# Side-chain replacements in a minibinder against a Paenibacillus HicB antitoxin

The binder covered a surface of the Paenibacillus HicB family antitoxin where a helix lies beside strands and loops. The target helix offered valine, tyrosine and methionine side chains among acidic ones, while the strands presented aromatic rings, a histidine and an aspartate. All structures and binding effects described here were computed, and none was measured.

Target sequence: MEKDIDYYMSLPYTQRVNRVEDEDGAYFFAKIEELPGCHTDGNTAEEAIVELQQVMRDYLEVKLEMGASIPEPTGLPSGKFPLRLPKSLHAELQQMAAREEVSLNQLMVYILAKAAGSGSNEEAAALN

Starting binder, 82 residues: SEREKEKKELRELLEEAFNSLLAEGKDRNEITVEDILEYLEKQAEHGDRSGILGKILKKSSRGHPGLFELYIERFLLQVRQQ

Folding the sequences together gives this model.
Amino acid sequence: MEKDIDYYMSLPYTQRVNRVEDEDGAYFFAKIEELPGCHTDGNTAEEAIVELQQVMRDYLEVKLEMGASIPEPTGLPSGKFPLRLPKSLHAELQQMAAREEVSLNQLMVYILAKAAGSGSNEEAAALN
Amino acid sequence: SEREKEKKELRELLEEAFNSLLAEGKDRNEITVEDILEYLEKQAEHGDRSGILGKILKKSSRGHPGLFELYIERFLLQVRQQ
Repeated sequence: MEKDIDYYMSLPYTQRVNRVEDEDGAYFFAKIEELPGCHTDGNTAEEAIVELQQVMRDYLEVKLEMGASIPEPTGLPSGKFPLRLPKSLHAELQQMAAREEVSLNQLMVYILAKAAGSGSNEEAAALN
Repeated sequence: SEREKEKKELRELLEEAFNSLLAEGKDRNEITVEDILEYLEKQAEHGDRSGILGKILKKSSRGHPGLFELYIERFLLQVRQQ
């Protein structure tokens, strides 16, 4: 076996723990960001994190047995961030997206990718 | 270990749920993860809430069945191949 449970357990996955309140009181929800469904609950953050390690081993065992793909942490940013725009620019981008028959998000990704690529050669020294 | 005991107990519950749903007339290939979860939740309401059934009910009430959902998915794949 090239990639076994110990291989994946050694990777720098992102652990997250959040305090959650419901009608029965507070508890802690712990998860592995990159592994959908790999999460657990605990009465304290420490308990949730400790339990998460065993849950992760069980998760990986099932995924490997099923031959399912297992995401690996990339170390890259999420690709999501908030952006605030002047109202007039926002309206212009919406009209441009409508004309191109794409979503606003698709249009903005295209524009940003083009700018990031073209900016590296001539005018990008100040933007690097 | 306790985890191995729980996994065996869960497998037995999944087999019981699956066979009961078949007996109700559901098609073998149309039984879903949600069908199994609903059956187990109903069974927990009528019986012993300790052990694995209690854990399933607790996590389902929080909207996060998590690893149990994956175990059920694996189980359904195995039984559909028979």

In the starting model, Arg3 and Lys7 on binder helix 1 paired with acids on the target helix. Binder helix 4 lay against the same helix through Leu67, Leu70, Tyr71, Glu73 and Arg74, and the binder's Lys59, Arg62 and His64 reached the strands. Each round applied script-chosen replacements to the working design, meaning the best binder so far, and was compared with it.

## Round 1: Lys7Arg, Arg62Glu, Leu67Glu

Binder Lys7 had formed salt bridges with target Asp58 and Glu61. Arg62, on helix 3, had paired with target Asp22 and Asp41 and rested on Tyr27, while Leu67 had sat against target Val55, Asp58 and Tyr59.

The variant was far inferior by the score and was dropped. It could not be placed reliably on the target. Putting carboxylates beside acids, one of them on a largely nonpolar patch, probably did more harm than the conservative change at position 7, although the effects were not separated.

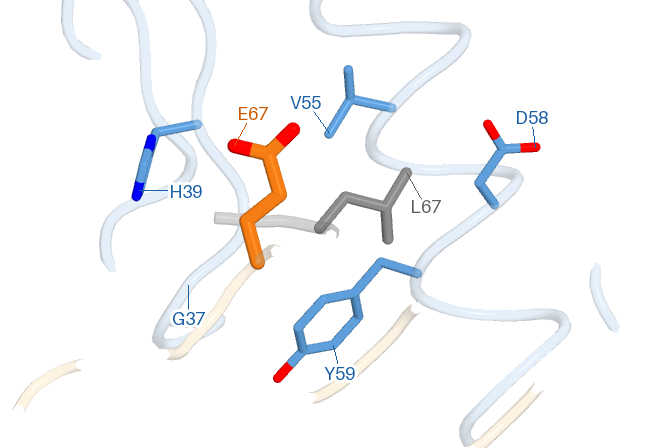
Leu67Glu is shown with the old side chain in gray, the new one in orange, and target residues including Val55, Asp58 and Tyr59 in blue. These views use one predicted model apiece and draw its polar contacts as dashes; the text counts only contacts that most of the models share.

## Round 2: Arg3Lys, Lys7Leu, Tyr71Trp

Binder Arg3 had bridged to target Glu51 and Asp58 and leaned on Gln54. Lys7 had paired with target Asp58 and Glu61, and Tyr71 had covered target Val62.

The modelled interaction got weaker, so the starting design stayed. Lys3 reached only target Asp58, Leu7 found no lasting partner, and Trp71 just grazed target Val62. Binder Lys59 also lost its hydrogen bond to target Thr40. Reduced charge pairing along the acidic helix was a likely cause, with a poorer fit of the larger ring perhaps contributing.

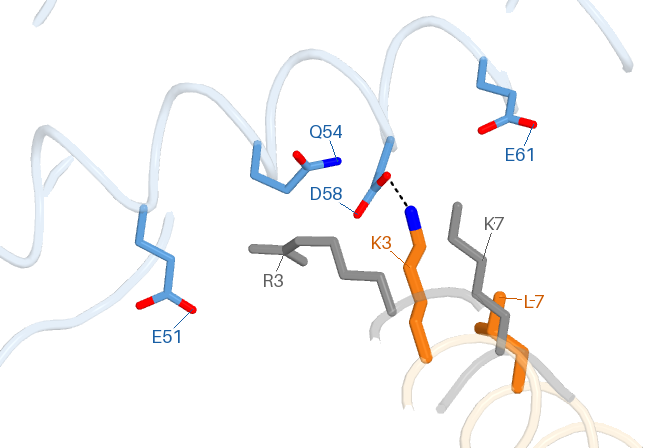
Arg3Lys and Lys7Leu are shown with target Glu51, Gln54, Asp58 and Glu61.

## Round 3: Ser50Lys, Ser61Lys, Pro65Ser

None of these binder residues had held a steady contact with the target: Ser50 lay in a loop, Ser61 on helix 3 and Pro65 at the start of helix 4.

Together the replacements were expected to enhance affinity, and they entered the working design. Ser65 brushed target His39. Binder His64 gained packing against target Tyr27 and lost it against His39, while the bond from Lys59 to target Thr40 disappeared. Neither new lysine engaged the target directly. Added positive charge near an acidic surface, or a backbone freed from proline, may have helped.

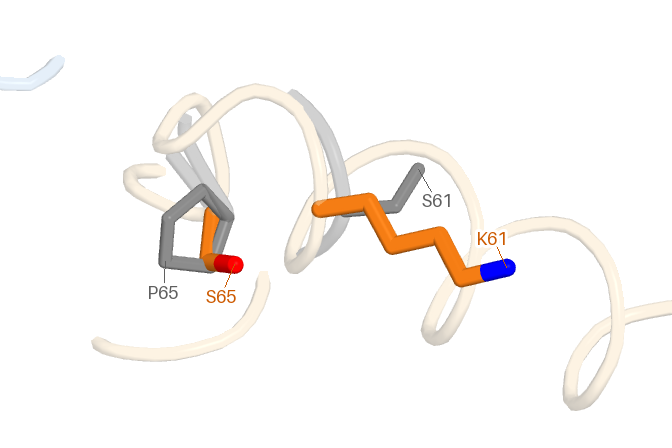
Pro65Ser and Ser61Lys are shown, with no target residue near enough to draw.

## Round 4: Arg3Glu, Arg62Val, Leu70Met

Binder Arg3 had paired with target Glu51 and Asp58, and Arg62 with target Asp22 and Asp41. Leu70 had nestled among target Tyr59, Val62 and Lys63.

The modelled interface deteriorated sharply, and the set was discarded. No dependable bound arrangement emerged. Reversing one arginine's charge and removing the other's plausibly undid the attraction to the target's acids, and the methionine could not be judged separately.

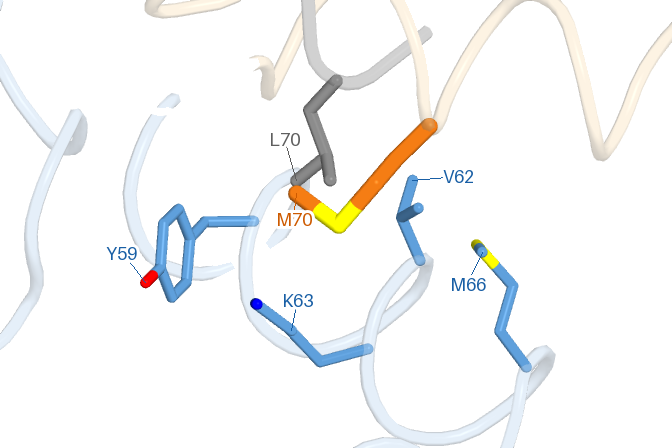
Leu70Met is shown with target Tyr59, Val62, Lys63 and Met66.

## Round 5: Leu21Ala, Leu77Gln

Leu21, on binder helix 1, had no regular target partner, and Leu77, on helix 4, had only skimmed target Met66.

Predicted affinity was essentially unchanged, and the working design was retained. Ala21 stayed off the interface. Gln77 settled against target Met66, but binder Glu73 lost its contact there and Lys7 lost its bridge to target Glu61. The gain and losses may have cancelled.

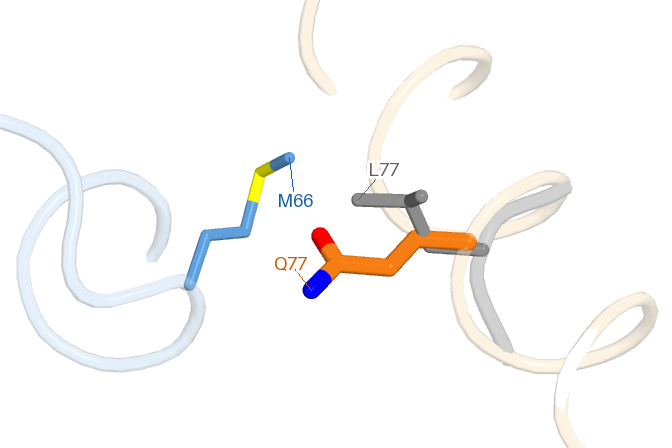
Leu77Gln is shown with target Met66.

## Round 6: Leu13Asn, Ile56Val

Neither Leu13 on binder helix 1 nor Ile56 on helix 3 had made a persistent contact with the target.

This variant was expected to be a stronger binder and became the working design. The new side chains also stayed clear of the target, though binder Lys59 regained its hydrogen bond to target Thr40. The binder's helices may have settled differently, but the contacts did not establish a cause.

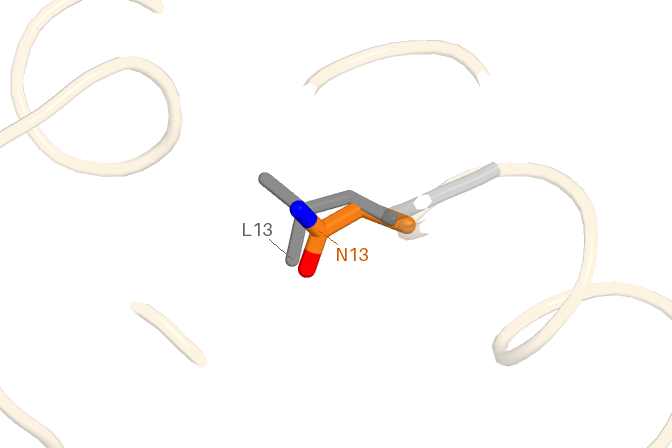
Leu13Asn is shown, with no target residue within drawing range.

## Round 7: Lys7Met, Leu67Tyr

Binder Lys7 had supplied a positive charge to target Asp58 and Glu61, and Leu67 had fitted against target Val55, Asp58 and Tyr59.

The modelled interaction got much weaker, and neither replacement was kept. Met7 had no stable contact, and Tyr67 retained only target Val55. Methionine cannot form salt bridges, and the tyrosine ring was probably a poor shape for the leucine's site. Either could have dominated the loss.

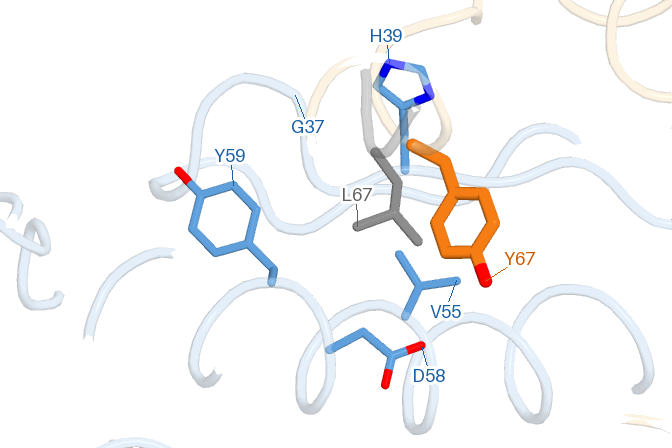
Leu67Tyr is shown with target Gly37, His39, Val55, Asp58 and Tyr59.

## Round 8: Arg28Lys, Val79Ala

Arg28 occupied a binder loop and Val79 lay near the end of helix 4, both without steady target contacts.

By the score the variant was about level with the working design, which stayed in place. Lys28 and Ala79 gained no partners, consistent with mild changes outside the interface.

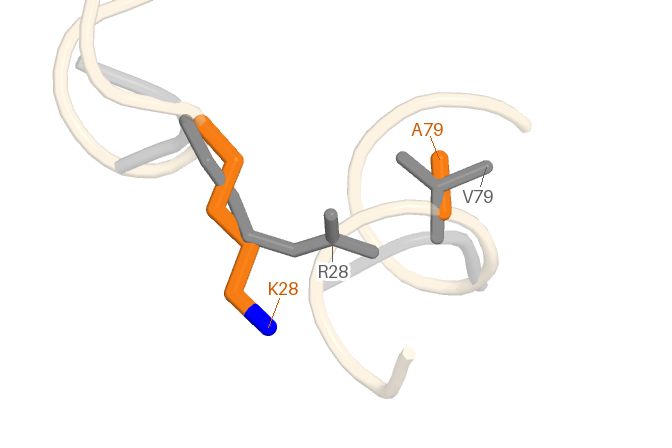
Arg28Lys and Val79Ala are shown, with no target residue close enough to include.

## Round 9: Arg62Ser, Gly66Thr

In the working design, binder Arg62 lay against target Tyr27 and formed a salt bridge with Asp41. Gly66, on helix 4, lightly touched target Gly37 and His39.

The pair was expected to reduce affinity greatly and was rejected. Ser62 made no lasting contact, and Thr66 only grazed target Gly37. Hydrogen bonds from binder Lys59 to target Thr40 and from binder His64 to target Asp41 vanished too. Serine lacks arginine's reach and charge, which probably loosened the hold on the strands, and threonine may have added crowding.

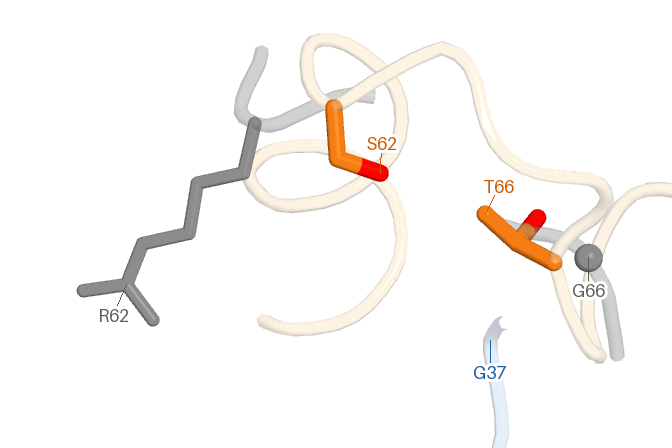
Arg62Ser and Gly66Thr are shown with target Gly37, the old binder laid onto the new pose.

## Round 10: Asp27Thr, Gly47Asn, Leu77Gln

Binder loop residues Asp27 and Gly47 had no steady target partners, while Leu77 had brushed target Met66.

The result was inferior by the score and was set aside. Thr27 and Asn47 remained off the interface, and Gln77 touched target Met66 only faintly. Binder Lys59 traded its salt bridge with target Asp41 for simple packing, and Glu73 lost target Met66. Those shifts, or the loss of a flexible loop glycine, could have been responsible.

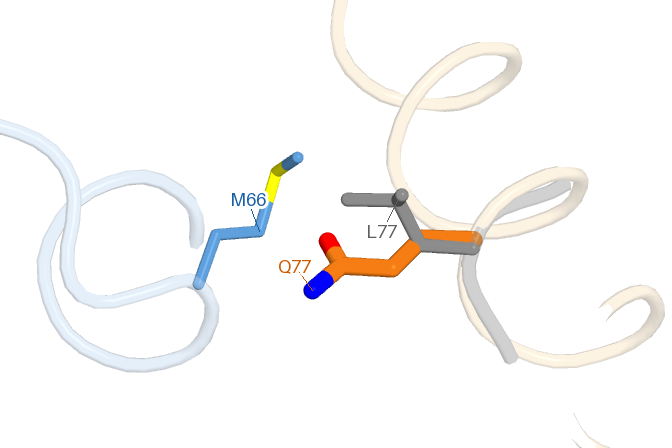
Leu77Gln is drawn beside target Met66.

## Round 11: His64Arg, Gly66His

From its loop, binder His64 had rested against target Tyr27 and Phe29 and hydrogen-bonded to Asp41. Gly66 had skimmed target Gly37 and His39.

The modelled interface deteriorated severely, leaving the working design as it was. Arg64 merely brushed target His39, although His66 packed against target Gly37 and made a backbone hydrogen bond with it. Binder Gly63 and Ser65 gained contacts with target His39, but Arg62 lost its bridge to target Asp41 and Leu70 left target Val62. The new contacts apparently could not repay the lost aromatic packing and charge pairing.

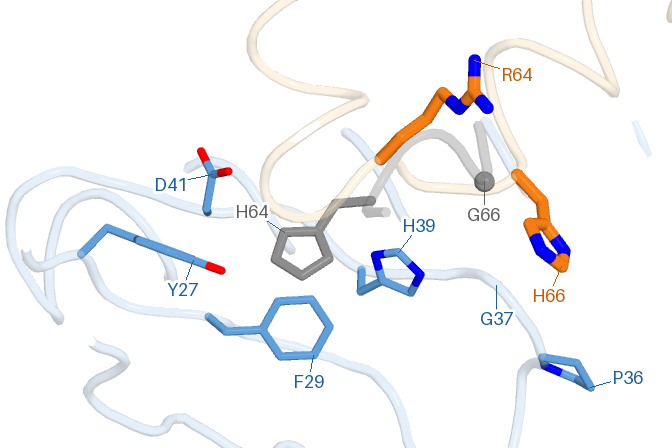
His64Arg and Gly66His are shown with target Tyr27, Phe29, Pro36, Gly37, His39 and Asp41.

## Round 12: Asn13Ile, Gly66Ser

Binder Asn13 had no regular contact with the target, and Gly66 had just reached target Gly37 and His39.

Expected to be a much weaker binder, this variant was dropped. Ile13 stayed off the interface. Ser66 pressed against target Gly37 and hydrogen-bonded to His39, while binder Lys59 lost its bridge to target Asp41. Threonine, histidine and serine at position 66 had all accompanied large losses, suggesting a need for glycine's small size or flexibility, though none was tested alone.

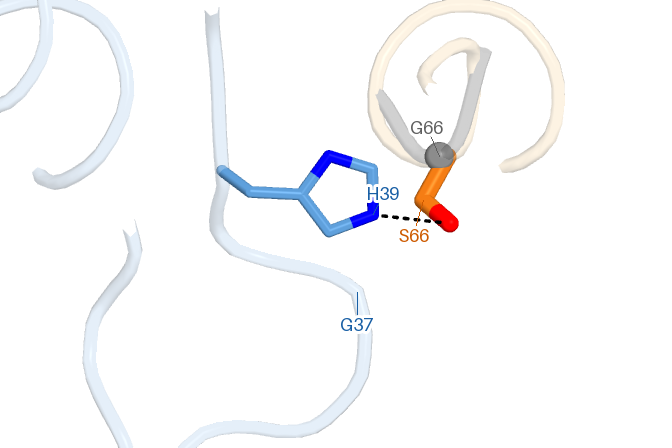
Gly66Ser is shown with target Gly37 and His39.

## Round 13: Asp27Thr, Lys59Ala

Binder Asp27 had no steady target partner. Lys59, on helix 3, had a hydrogen bond to target Thr40 and a salt bridge to Asp41.

The modelled interface improved, and both replacements were carried forward. Neither new side chain engaged the target, but binder His64 gained packing against target Asp41, and Gly66 gained a backbone hydrogen bond to target His39. Removing the lysine may have let this segment settle closer. Removing a negative charge at binder position 27 could also have helped, although that replacement had been part of the inferior round 10 variant.

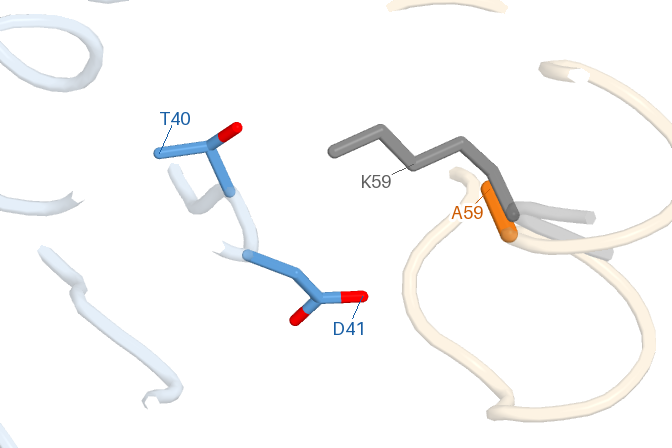
Lys59Ala is shown with target Thr40 and Asp41.

## Round 14: His46Arg, Leu77Gln

His46, on binder helix 2, had been outside the interface, and Leu77 had lain at its edge by target Met66.

The modelled interaction stayed about as strong, so the pair was not adopted. Arg46 found no partner, Gln77 only grazed target Met66, and binder Arg62 lost its packing against target Asp41. Extra positive charge thus did not appear to be an automatic benefit.

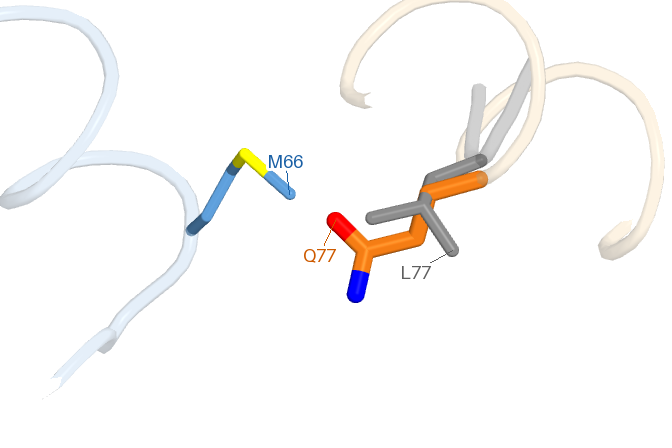
Leu77Gln appears with target Met66.

## Round 15: Arg62Leu, Leu67Ser, Tyr71Lys

Binder Arg62 had engaged target Tyr27 and Asp41. Leu67 had covered target Val55, Asp58 and Tyr59, and Tyr71 had rested on target Val62.

These replacements were expected to reduce affinity sharply and were discarded. The complex had no trustworthy geometry from which to read contacts. Losing a salt bridge on the strands together with nonpolar packing on the helix was the likely explanation.

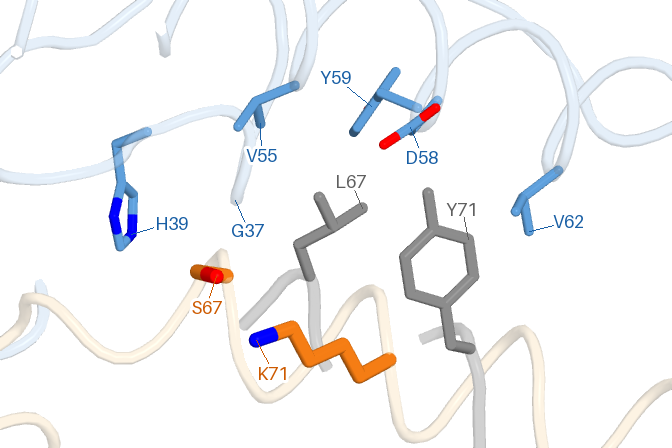
Leu67Ser and Tyr71Lys are shown with target residues including Val55, Asp58, Tyr59 and Val62.

## Round 16: Arg11Glu, Ser60Ala, Ser65Val

Arg11 on binder helix 1 and Ser60 on helix 3 had no lasting target contacts, while Ser65 had brushed target His39.

The modelled interaction got weaker, and the working design stood. Val65 still touched target His39 lightly, but binder His64 and Gly66 lost their backbone hydrogen bonds to it, and Arg62 lost packing against target Asp41. Branched valine may have disturbed the start of helix 4, and Glu11 may have lessened attraction to the acidic surface.

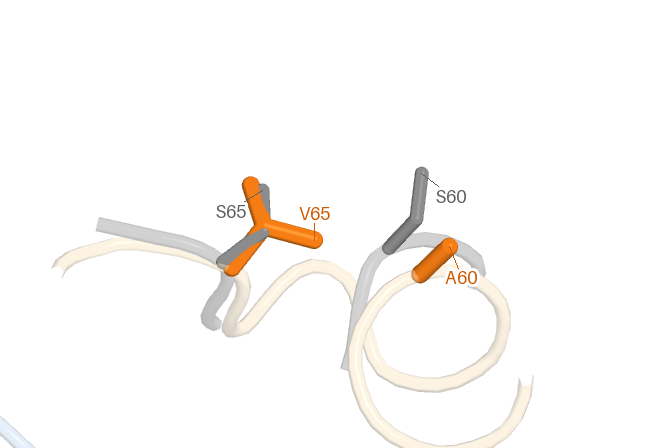
Ser65Val and Ser60Ala are shown, with no target residue near enough to appear.

## The resulting design

The best design was that of round 13, far superior to the start by the score. It carried Leu13Asn, Asp27Thr, Ser50Lys, Ile56Val, Lys59Ala, Ser61Lys and Pro65Ser. None of these side chains made a substantial target contact, so their combined benefit was probably indirect.

Final binder: SEREKEKKELRENLEEAFNSLLAEGKTRNEITVEDILEYLEKQAEHGDRKGILGKVLKASKRGHSGLFELYIERFLLQVRQQ

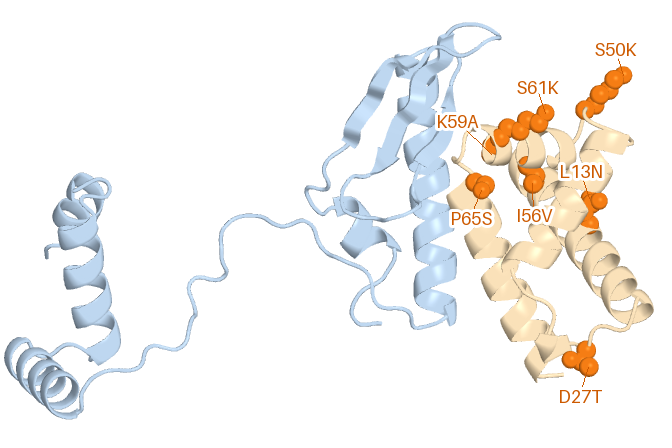
The whole final complex is shown with the target in pale blue, the binder in pale orange and side chains that differ from the start as orange spheres.

## What the predictions favored

Along the target helix, the predictions favored nonpolar packing flanked by positive charges. Binder Leu67 and Leu70 covered target Val55, Tyr59 and Val62, with Tyr71, Glu73 and Arg74 extending the cover over target Val62 and Met66. Long basic side chains met the acids: binder Arg3 paired with target Glu51 and Asp58, Lys7 with target Asp58, and Arg74 with target Glu65. Positions 73 and 74 were never varied, so their preferences remained untested.

At the strands, the favored binder had Arg62 against target Tyr27 and Asp41, His64 against target Tyr27, Phe29 and Asp41, and glycine at position 66. Backbone hydrogen bonds tied this segment to target His39, and the salt bridge from binder Lys59 was dispensable.

The predictions argued against neutral or acidic residues at binder positions 3, 7 and 62, polar or bulky substitutes for Leu67, arginine at 64, and any of the side chains tried at 66. These preferences were inferred from grouped replacements. The modelled gains came from keeping these central residues and changing others around them.